# Nanobody substitutions against a Bacillota thioredoxin-like protein

The nanobody covered a mostly helical patch on a thioredoxin-like fold domain-containing protein from Bacillota, where a short helical stretch and the loop leading into it lay beside the C-terminal helix. Every structure and outcome here was computed, with no assay behind any of them.

Target sequence: MLLKQLEEISKMKMFILENCPHCKRARAWIEELKQENPIYQSIEIELIDEQENIEIANRYDYYYVPALFDGNIKLHEGVASKEGIRKIFDKYLKNDI

Starting nanobody: EVQLLESGGGEVQPGGSLRLSCAASGFTVSTSDMSWYRQAPGKQREWVSVIVSTGRTGYAESVKGRFTISRDNAKNTLYLQMSSLRAEDTAVYYCAKYDSVSNPDPDYWGQGTLVTVKP

Computed backbone of the complex, before any changes:
């Protein structure tokens, strides 16, 4: 119970590279989704630049950015779409992931 | 049937604090997705804060750091703690409930409670 409560408000992690066009596009879609639906404002996303955080990034099983994680569970890897991100958000809020 | 009743509004000076309550019936607050909205005179209603069924919260940029959304399972009540109030916060405040996270529009609304921040 206590360990579960300490993990209750973990942030979603998004691994990126500074000059990645796919990452820029995914970040723009995330912002659009949050503006369109207030419920998505409850989803906090920690942006992690993999070149600035090599030790952290090496702990995660991915090859392509942008990559999205809930704890150690991979939610997405590689080129994204707005609708794909929306589906990830909907599942994340329902704890179906 | 779902019912929402806001209370706790009133007059306050700038920098003051108020706590709004939303007493709910017909559903369980602690497992629901709910928001506070506000509508200033002559303006469109705007979203203020959300709490989702899992307990995650979100805030509009204009209130972040000053407002806190919370709930009390025993009283089946949603709260909005407002601090460092400004004239711009003057509005009728509404609580709202969503049936589906996929729908950005709340399905149920309360009647509202007036907050006036006087200079």
């Amino acid at each position: 119970m206590l360990l579960k409560q300490l993990e209750e408000i973990s942030k979603m992690k998004m691994f990126i590279l500074e000059n990645c066009p796919h990452c820029k596009r995914a970040r723009a879609w995330i912002e659009e989704l949050k503006q369109e639906n207030p419920i998505y404002q409850s989803i906090e996303i920690e942006l992690i630049d993999e070149q600035e955080n090599i030790e952290i990034a090496n702990r995660y099983d991915y090859y392509y950015v942008p990559a999205l994680f809930d704890g150690n569970i991979k939610l997405h890897e590689g080129v994204a779409s707005k609708e794909g991100i929306r589906k990830i958000f909907d599942k994340y809020l329902k704890n179906d992931i | 049937e779902v019912q929402l009743l806001e209370s706790g509004g009133g007059e306050v000076q700038p920098g003051g604090s108020l706590r709004l309550s939303c007493a709910a019936s017909g559903f369980t607050v602690s497992t629901s997705d709910m928001s506070w909205y506000r509508q200033a005179p002559g303006k469109q209603r705007e979203w203020v804060s959300v709490i989702v069924s899992t307990g995650r919260t979100g805030y509009a940029e204009s209130v972040k750091g000053r407002f806190t959304i919370s709930r009390d399972n025993a009283k089946n009540t949603l709260y909005l703690q407002m601090s460092s109030l400004r004239a711009e916060d003057t509005a009728v405040y509404y609580c709202a409930k969503y049936d589906s996270v996929s729908n950005p529009d709340p399905d149920y609304w309360g009647q509202g409670t007036l907050v006036t921040v006087k200079p």

Numbering runs sequentially along each chain, without an antibody scheme. At the start, binder Val50, Tyr98 and Val101 surrounded target Ile39, and framework Trp47 lay against target Pro38 and Gln41. Target Asn37 met binder Pro104 and hydrogen-bonded to the backbone of binder Val101. Each mutant was made from and compared with the current lead, initially this design.

## 1. Position 102 in CDR3

Changing serine 102 to isoleucine was predicted to make binding far worse. The serine had only grazed target Asn37 and Asp90, and the mutant could not be placed reliably. A branched hydrocarbon may have suited those polar neighbours poorly.

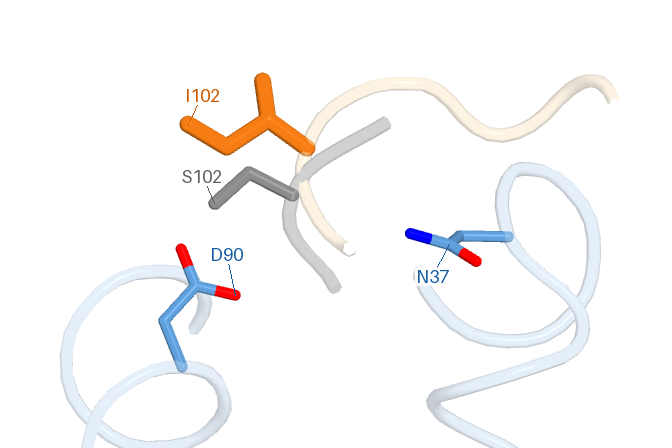
Serine 102 to isoleucine near target Asn37 and Asp90, with the old side chain gray, the new one orange and target residues blue. In every panel, a dashed line is a polar contact in that particular model; some don't hold up in repeat predictions, and the text doesn't count them.

## 2. Position 56 in CDR2

Arginine 56 to alanine left predicted binding about the same and was not kept. Arginine had hydrogen-bonded to target Tyr92 and the Ser10 backbone, and rested against Tyr92 and Ser42. Alanine retained only the Ser42 contact, suggesting that those hydrogen bonds brought little net benefit.

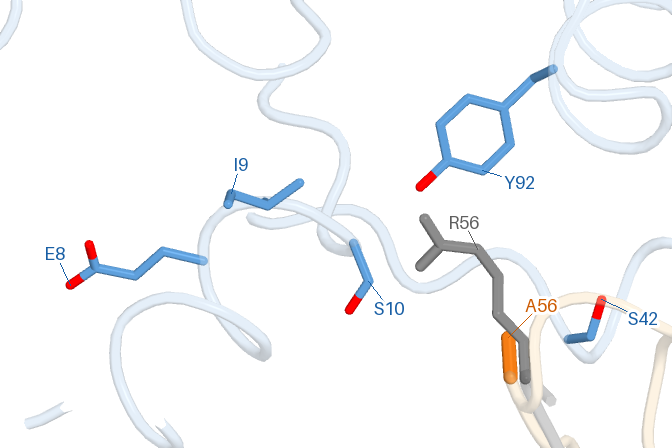
Arginine 56 to alanine, with target Ser10, Ser42 and Tyr92.

## 3. Positions 54, 57 and 104

Threonine 54 to tyrosine, threonine 57 to serine and proline 104 to tyrosine were together strongly disfavored by the calculation. Both CDR2 threonines had been marginal contacts, whereas the CDR3 proline had leaned on target Asn37. No dependable pose emerged, and no single substitution could be blamed.

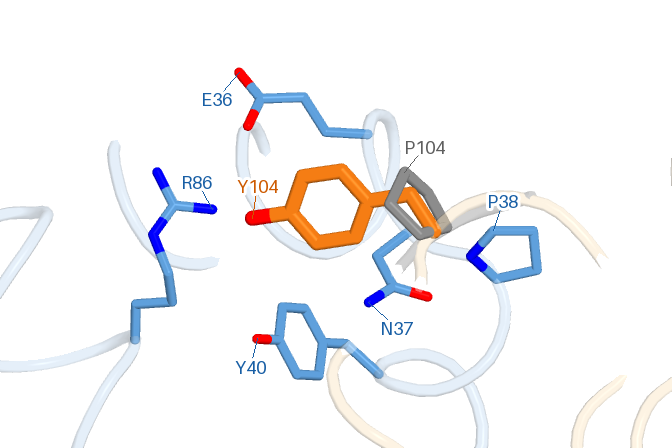
Proline 104 to tyrosine, overlaid on the earlier pose near target Glu36, Asn37 and Pro38.

## 4. Positions 50, 58 and 104

With valine 50 to isoleucine, glycine 58 to asparagine and proline 104 to leucine, the nanobody was much less likely to bind, by the model. In CDR2, Val50 had contacted target Ile39, and Gly58 had skimmed Gln41 and Ser42. All three replacements were larger, so crowding was plausible, but there was no reliable complex to confirm it.

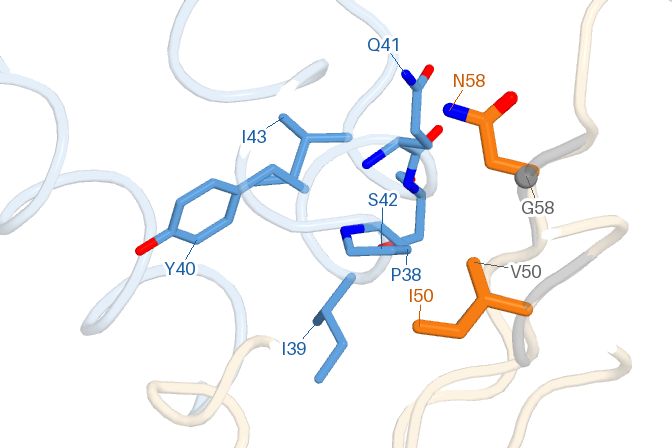
Glycine 58 to asparagine and valine 50 to isoleucine, overlaid on the earlier pose near target Ile39, Gln41 and Ser42.

## 5. Positions 52, 100 and 104

Combining valine 52 to serine, serine 100 to leucine and proline 104 to aspartate was expected to hurt badly. Binder Val52 had sat against target Ser42 and Leu93, while Ser100 had hardly reached Ile39. The new pose was uncertain. Like the previous two mutants, this one removed Pro104, making that loss a suspect.

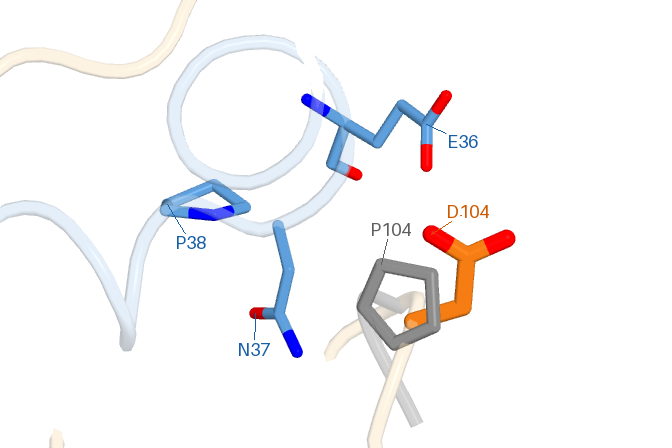
Proline 104 to aspartate, overlaid on the earlier pose beside target Glu36, Asn37 and Pro38.

## 6. Position 104 in CDR3

The mutant carrying only proline 104 to glutamate was predicted to bind far worse. Proline had rested on target Asn37, and without it no convincing arrangement appeared. Its ring restricts the backbone and may have held CDR3 in shape. Repulsion from target Glu36 could have added to the cost.

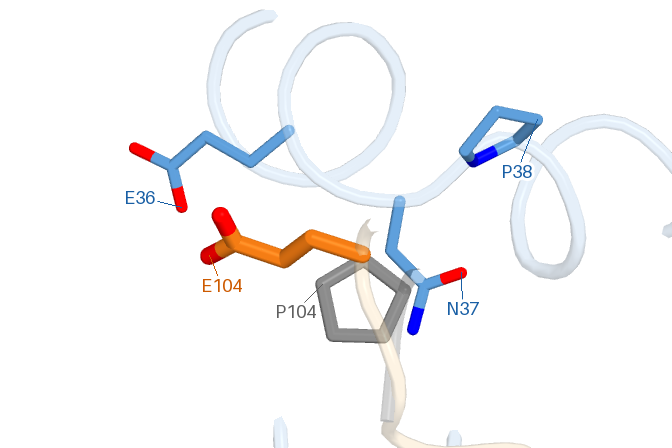
Proline 104 to glutamate beside target Glu36, Asn37 and Pro38.

## 7. Position 98 in CDR3

Tyrosine 98 to histidine was favored by the calculation, and this mutant became the current lead. Both rings lay against target Ile39, so the contacts did not explain the gain. The smaller ring may simply have fitted more comfortably.

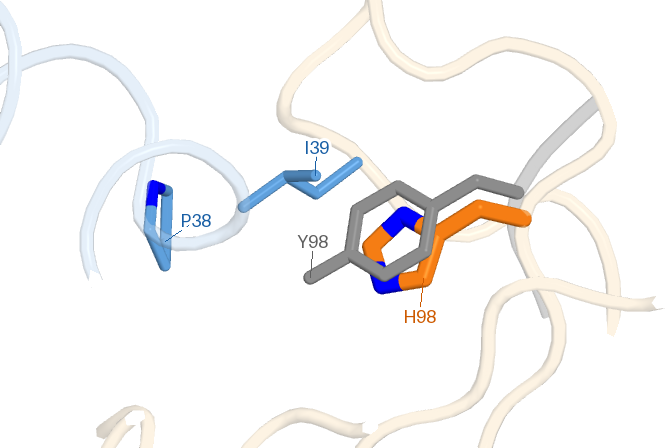
Tyrosine 98 to histidine, with target Pro38 and Ile39.

## 8. Position 103 in CDR3

Asparagine 103 to methionine was expected to hurt and was dropped. Asparagine had brushed target Ile39, and methionine only brushed Ile39 and Asn37. These faint contacts explained little, though a hydrophobic side chain left largely in solvent could have been a liability.

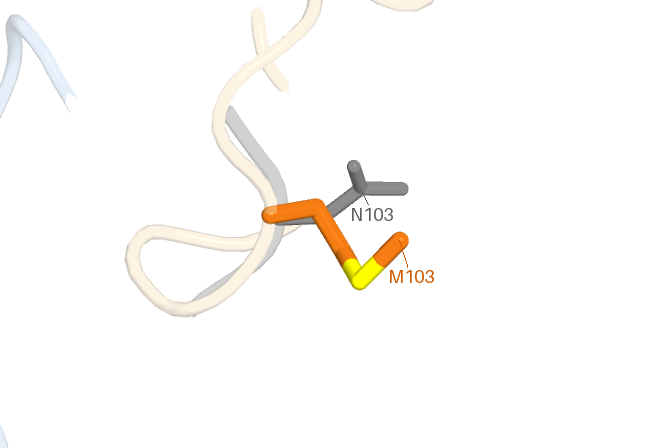
Asparagine 103 to methionine, with no target residue close enough to draw.

## 9. Position 104 in CDR3

The calculation strongly disfavored proline 104 to leucine. The current lead had held proline against target Asn37, but the mutant had no trustworthy placement. Since uncharged leucine fared badly just as glutamate had, losing proline's shape seemed a better explanation than charge alone.

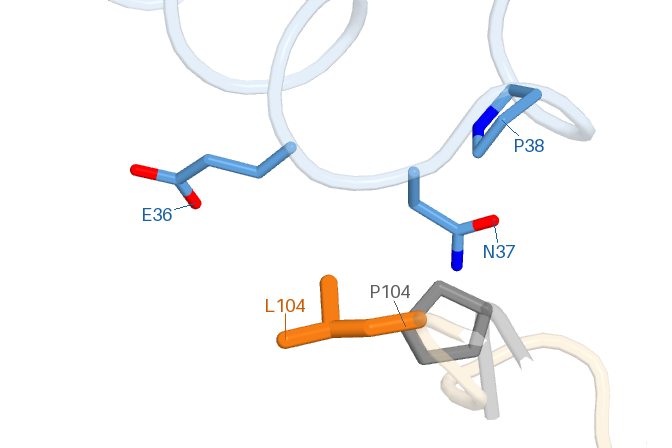
Proline 104 to leucine near target Glu36, Asn37 and Pro38.

## 10. Positions 52, 58 and 98

Valine 52 to tyrosine, glycine 58 to histidine and histidine 98 to tyrosine together made little difference to predicted binding, and the current lead stayed. The pose shifted. Binder Tyr52 met target Leu93 and Lys94, where valine had met Ser42 and Leu93. His58 hydrogen-bonded to the target's Leu93 backbone, and Tyr98 scarcely reached Ile39.

Elsewhere, binder Thr54 gained a hydrogen bond to the target's Lys94 backbone, while Arg56 lost both of its own. Gains and losses apparently cancelled.

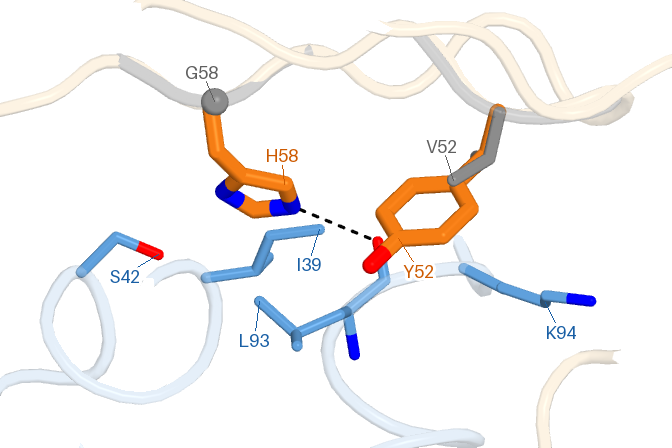
Valine 52 to tyrosine and glycine 58 to histidine near target Leu93 and Lys94, with the old binder overlaid on the new pose.

## 11. Position 33 in CDR1

Aspartate 33 to isoleucine gave a mutant predicted to bind better, which became the current lead with His98 retained. Aspartate had made no steady contact, whereas isoleucine settled against target Ile39. Exchanging a charge for a hydrocarbon probably suited that nonpolar neighbour. Binder Thr54 also gained contact with target Asp96, Arg56 formed a salt bridge to the same aspartate, and Val101 left Ile39.

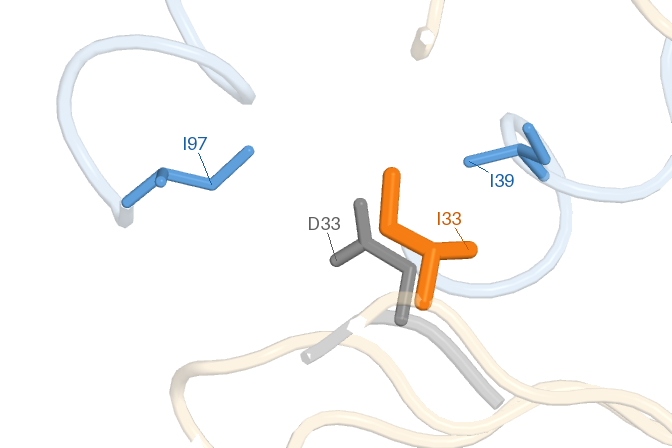
Aspartate 33 to isoleucine, with target Ile39 and Ile97.

## 12. Positions 50, 101 and 102

Valine 50 to asparagine, valine 101 to serine and serine 102 to histidine made binding far less likely, by the model. Asn50 traded packing against target Ile39 for hydrogen bonds to the Pro38 and Ile39 backbone. Ser101 kept its backbone bond to target Asn37 and its Leu93 contact, and bonded to Asp90, but lost Lys94. His102 stayed peripheral, and the Thr54 and Arg56 contacts with target Asp96 disappeared.

The added hydrogen bonds seemingly could not replace the valines' nonpolar packing, although no substitution was isolated.

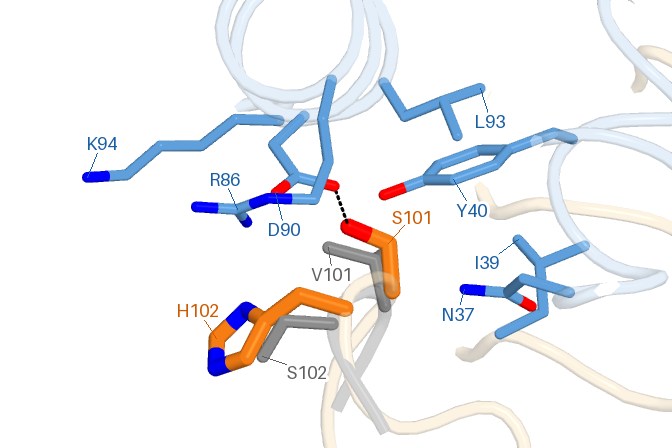
Valine 101 to serine and serine 102 to histidine, with target Asn37, Asp90, Leu93 and Lys94.

## 13. Position 104 in CDR3

Proline 104 to leucine, now alongside Ile33, was expected to hurt greatly. This time leucine was modelled against target Asn37, just as proline had been. The contacts did not account for the loss, which remained consistent with a role for proline in shaping the loop.

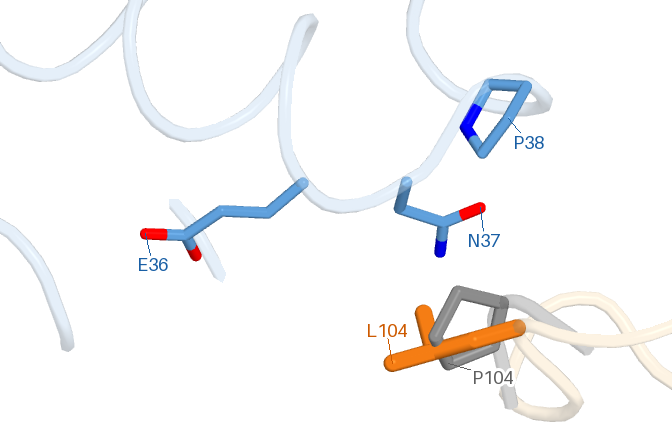
Proline 104 to leucine beside target Glu36, Asn37 and Pro38.

## 14. Position 33 in CDR1

With isoleucine 33 to lysine, predicted binding was far worse. Isoleucine had covered target Ile39, and the lysine mutant found no reliable pose. Like aspartate, lysine carries a charge that was probably costly beside this hydrophobic surface.

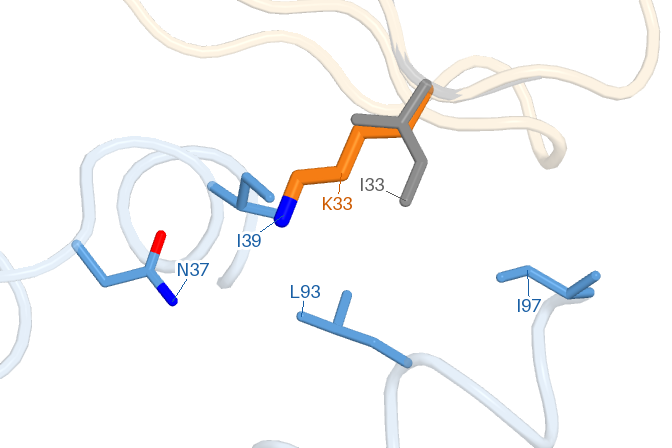
Isoleucine 33 to lysine, overlaid on the earlier pose near target Ile39, Leu93 and Ile97.

## 15. Positions 53, 54 and 56

Serine 53 to proline, threonine 54 to serine and arginine 56 to alanine were jointly expected to help, and all three CDR2 substitutions entered the current lead. Pro53 kept serine's contact with target Ile97, and Ser54 added a hydrogen bond to the existing Asp96 contact. Ala56 touched target Ser42, giving up arginine's hydrogen bonds and salt bridge.

Proline may have steadied the loop while serine engaged Asp96, but the credit could not be divided. Ala56 alone had been neutral in the starting design.

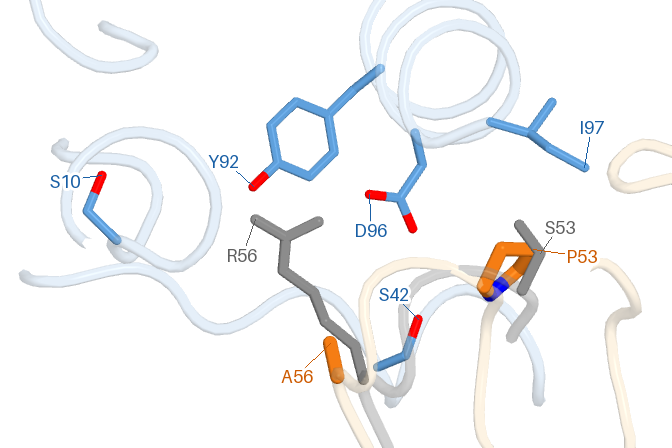
Arginine 56 to alanine and serine 53 to proline, with target Ser42, Tyr92, Asp96 and Ile97.

## 16. Position 33 in CDR1

Isoleucine 33 to tryptophan was heavily disfavored by the calculation. Tryptophan still contacted target Ile39, and binder Val101 even regained its contact there, so lost contacts were no explanation. The large indole may have been too bulky for the space.

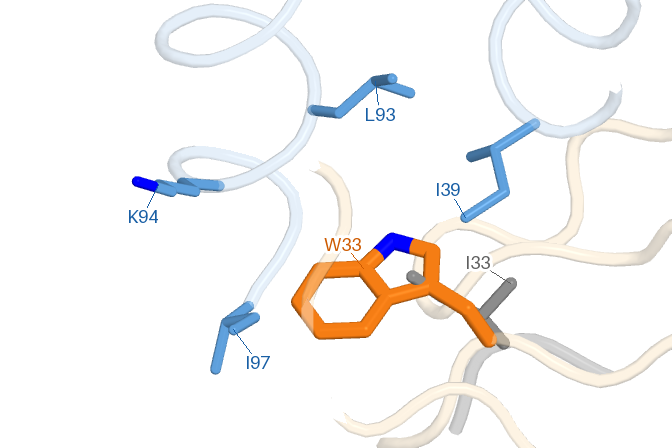
Isoleucine 33 to tryptophan among target Ile39, Leu93, Lys94 and Ile97.

## 17. Position 33 in CDR1

Predicted binding was essentially unchanged by isoleucine 33 to valine, so isoleucine stayed. Both lay against target Ile39. Taken with aspartate, lysine and tryptophan, this suggested a preference for a compact, branched hydrocarbon.

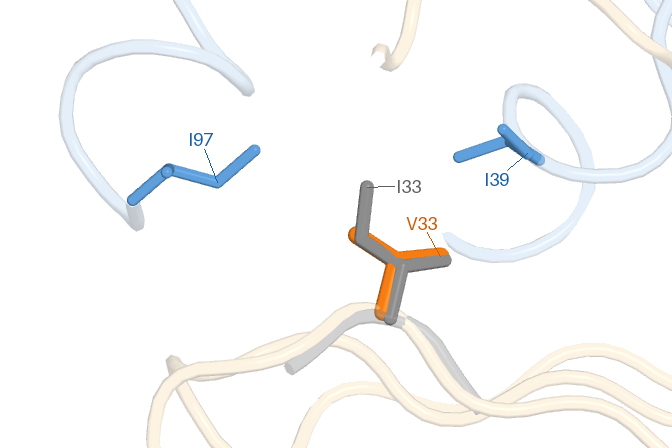
Isoleucine 33 to valine, with target Ile39 and Ile97.

## 18. Position 57 in CDR2

Threonine 57 to asparagine was neutral in the calculation and was not carried forward. Each side chain only skirted target Gln41 and Ser42, so exchanging these small polar residues probably disturbed little.

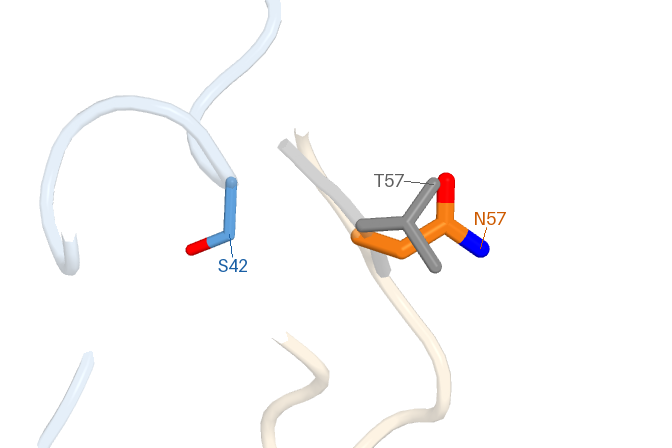
Threonine 57 to asparagine near target Ser42.

## 19. Position 58 in CDR2

Glycine 58 to glutamine left the nanobody much less likely to bind, by the model. Glycine had lightly touched target Gln41 and Ser42, and the mutant's placement was uncertain. There may have been little room for a side chain in this pose. Histidine had been tolerated here in mutant 10, but with other substitutions and a shifted binder.

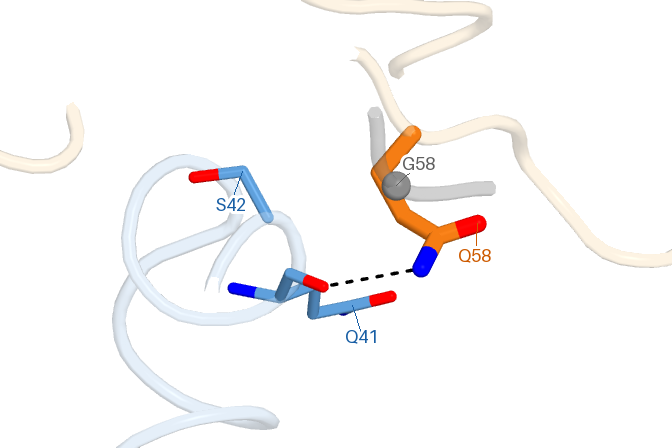
Glycine 58 to glutamine beside target Gln41 and Ser42.

## What this target wants from a binder

Mutant 15 was the best overall, carrying Ile33, Pro53, Ser54, Ala56 and His98. It was predicted to bind far better than the start, with moderate confidence in the modelled interface.

Final nanobody: EVQLLESGGGEVQPGGSLRLSCAASGFTVSTSIMSWYRQAPGKQREWVSVIVPSGATGYAESVKGRFTISRDNAKNTLYLQMSSLRAEDTAVYYCAKHDSVSNPDPDYWGQGTLVTVKP

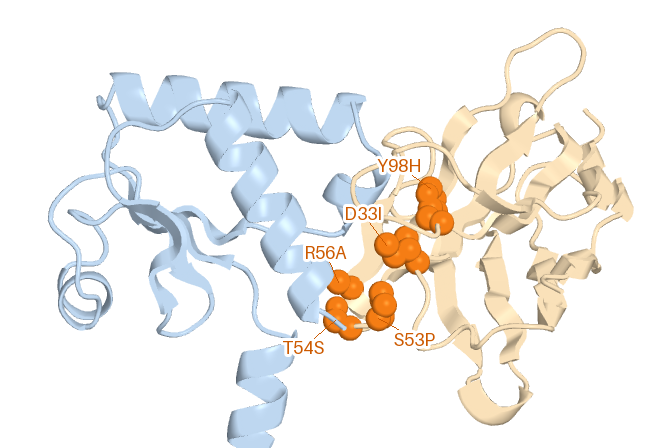
The final complex, with the target pale blue, the binder pale orange and side chains that differ from the start as orange spheres.

The predictions favored modestly sized side chains around target Ile39: isoleucine or valine at binder position 33, valine at 50 and histidine at 98, with Trp47 alongside on target Pro38 and Gln41. In CDR3, they favored keeping Pro104 and small polar residues at 102 and 103. Binder Val101 linked the two parts of the site, bonding through its backbone to target Asn37 while contacting Asp90, Leu93 and Lys94. In CDR2, the preferred combination placed Pro53 on target Ile97, Ser54 on Asp96, and Val52 and Ala56 on Ser42.

The calculations argued against replacing Pro104, putting charge or great bulk at 33, or enlarging Gly58 on its own. They also disfavored the combination that made both Val50 and Val101 polar, despite its extra hydrogen bonds.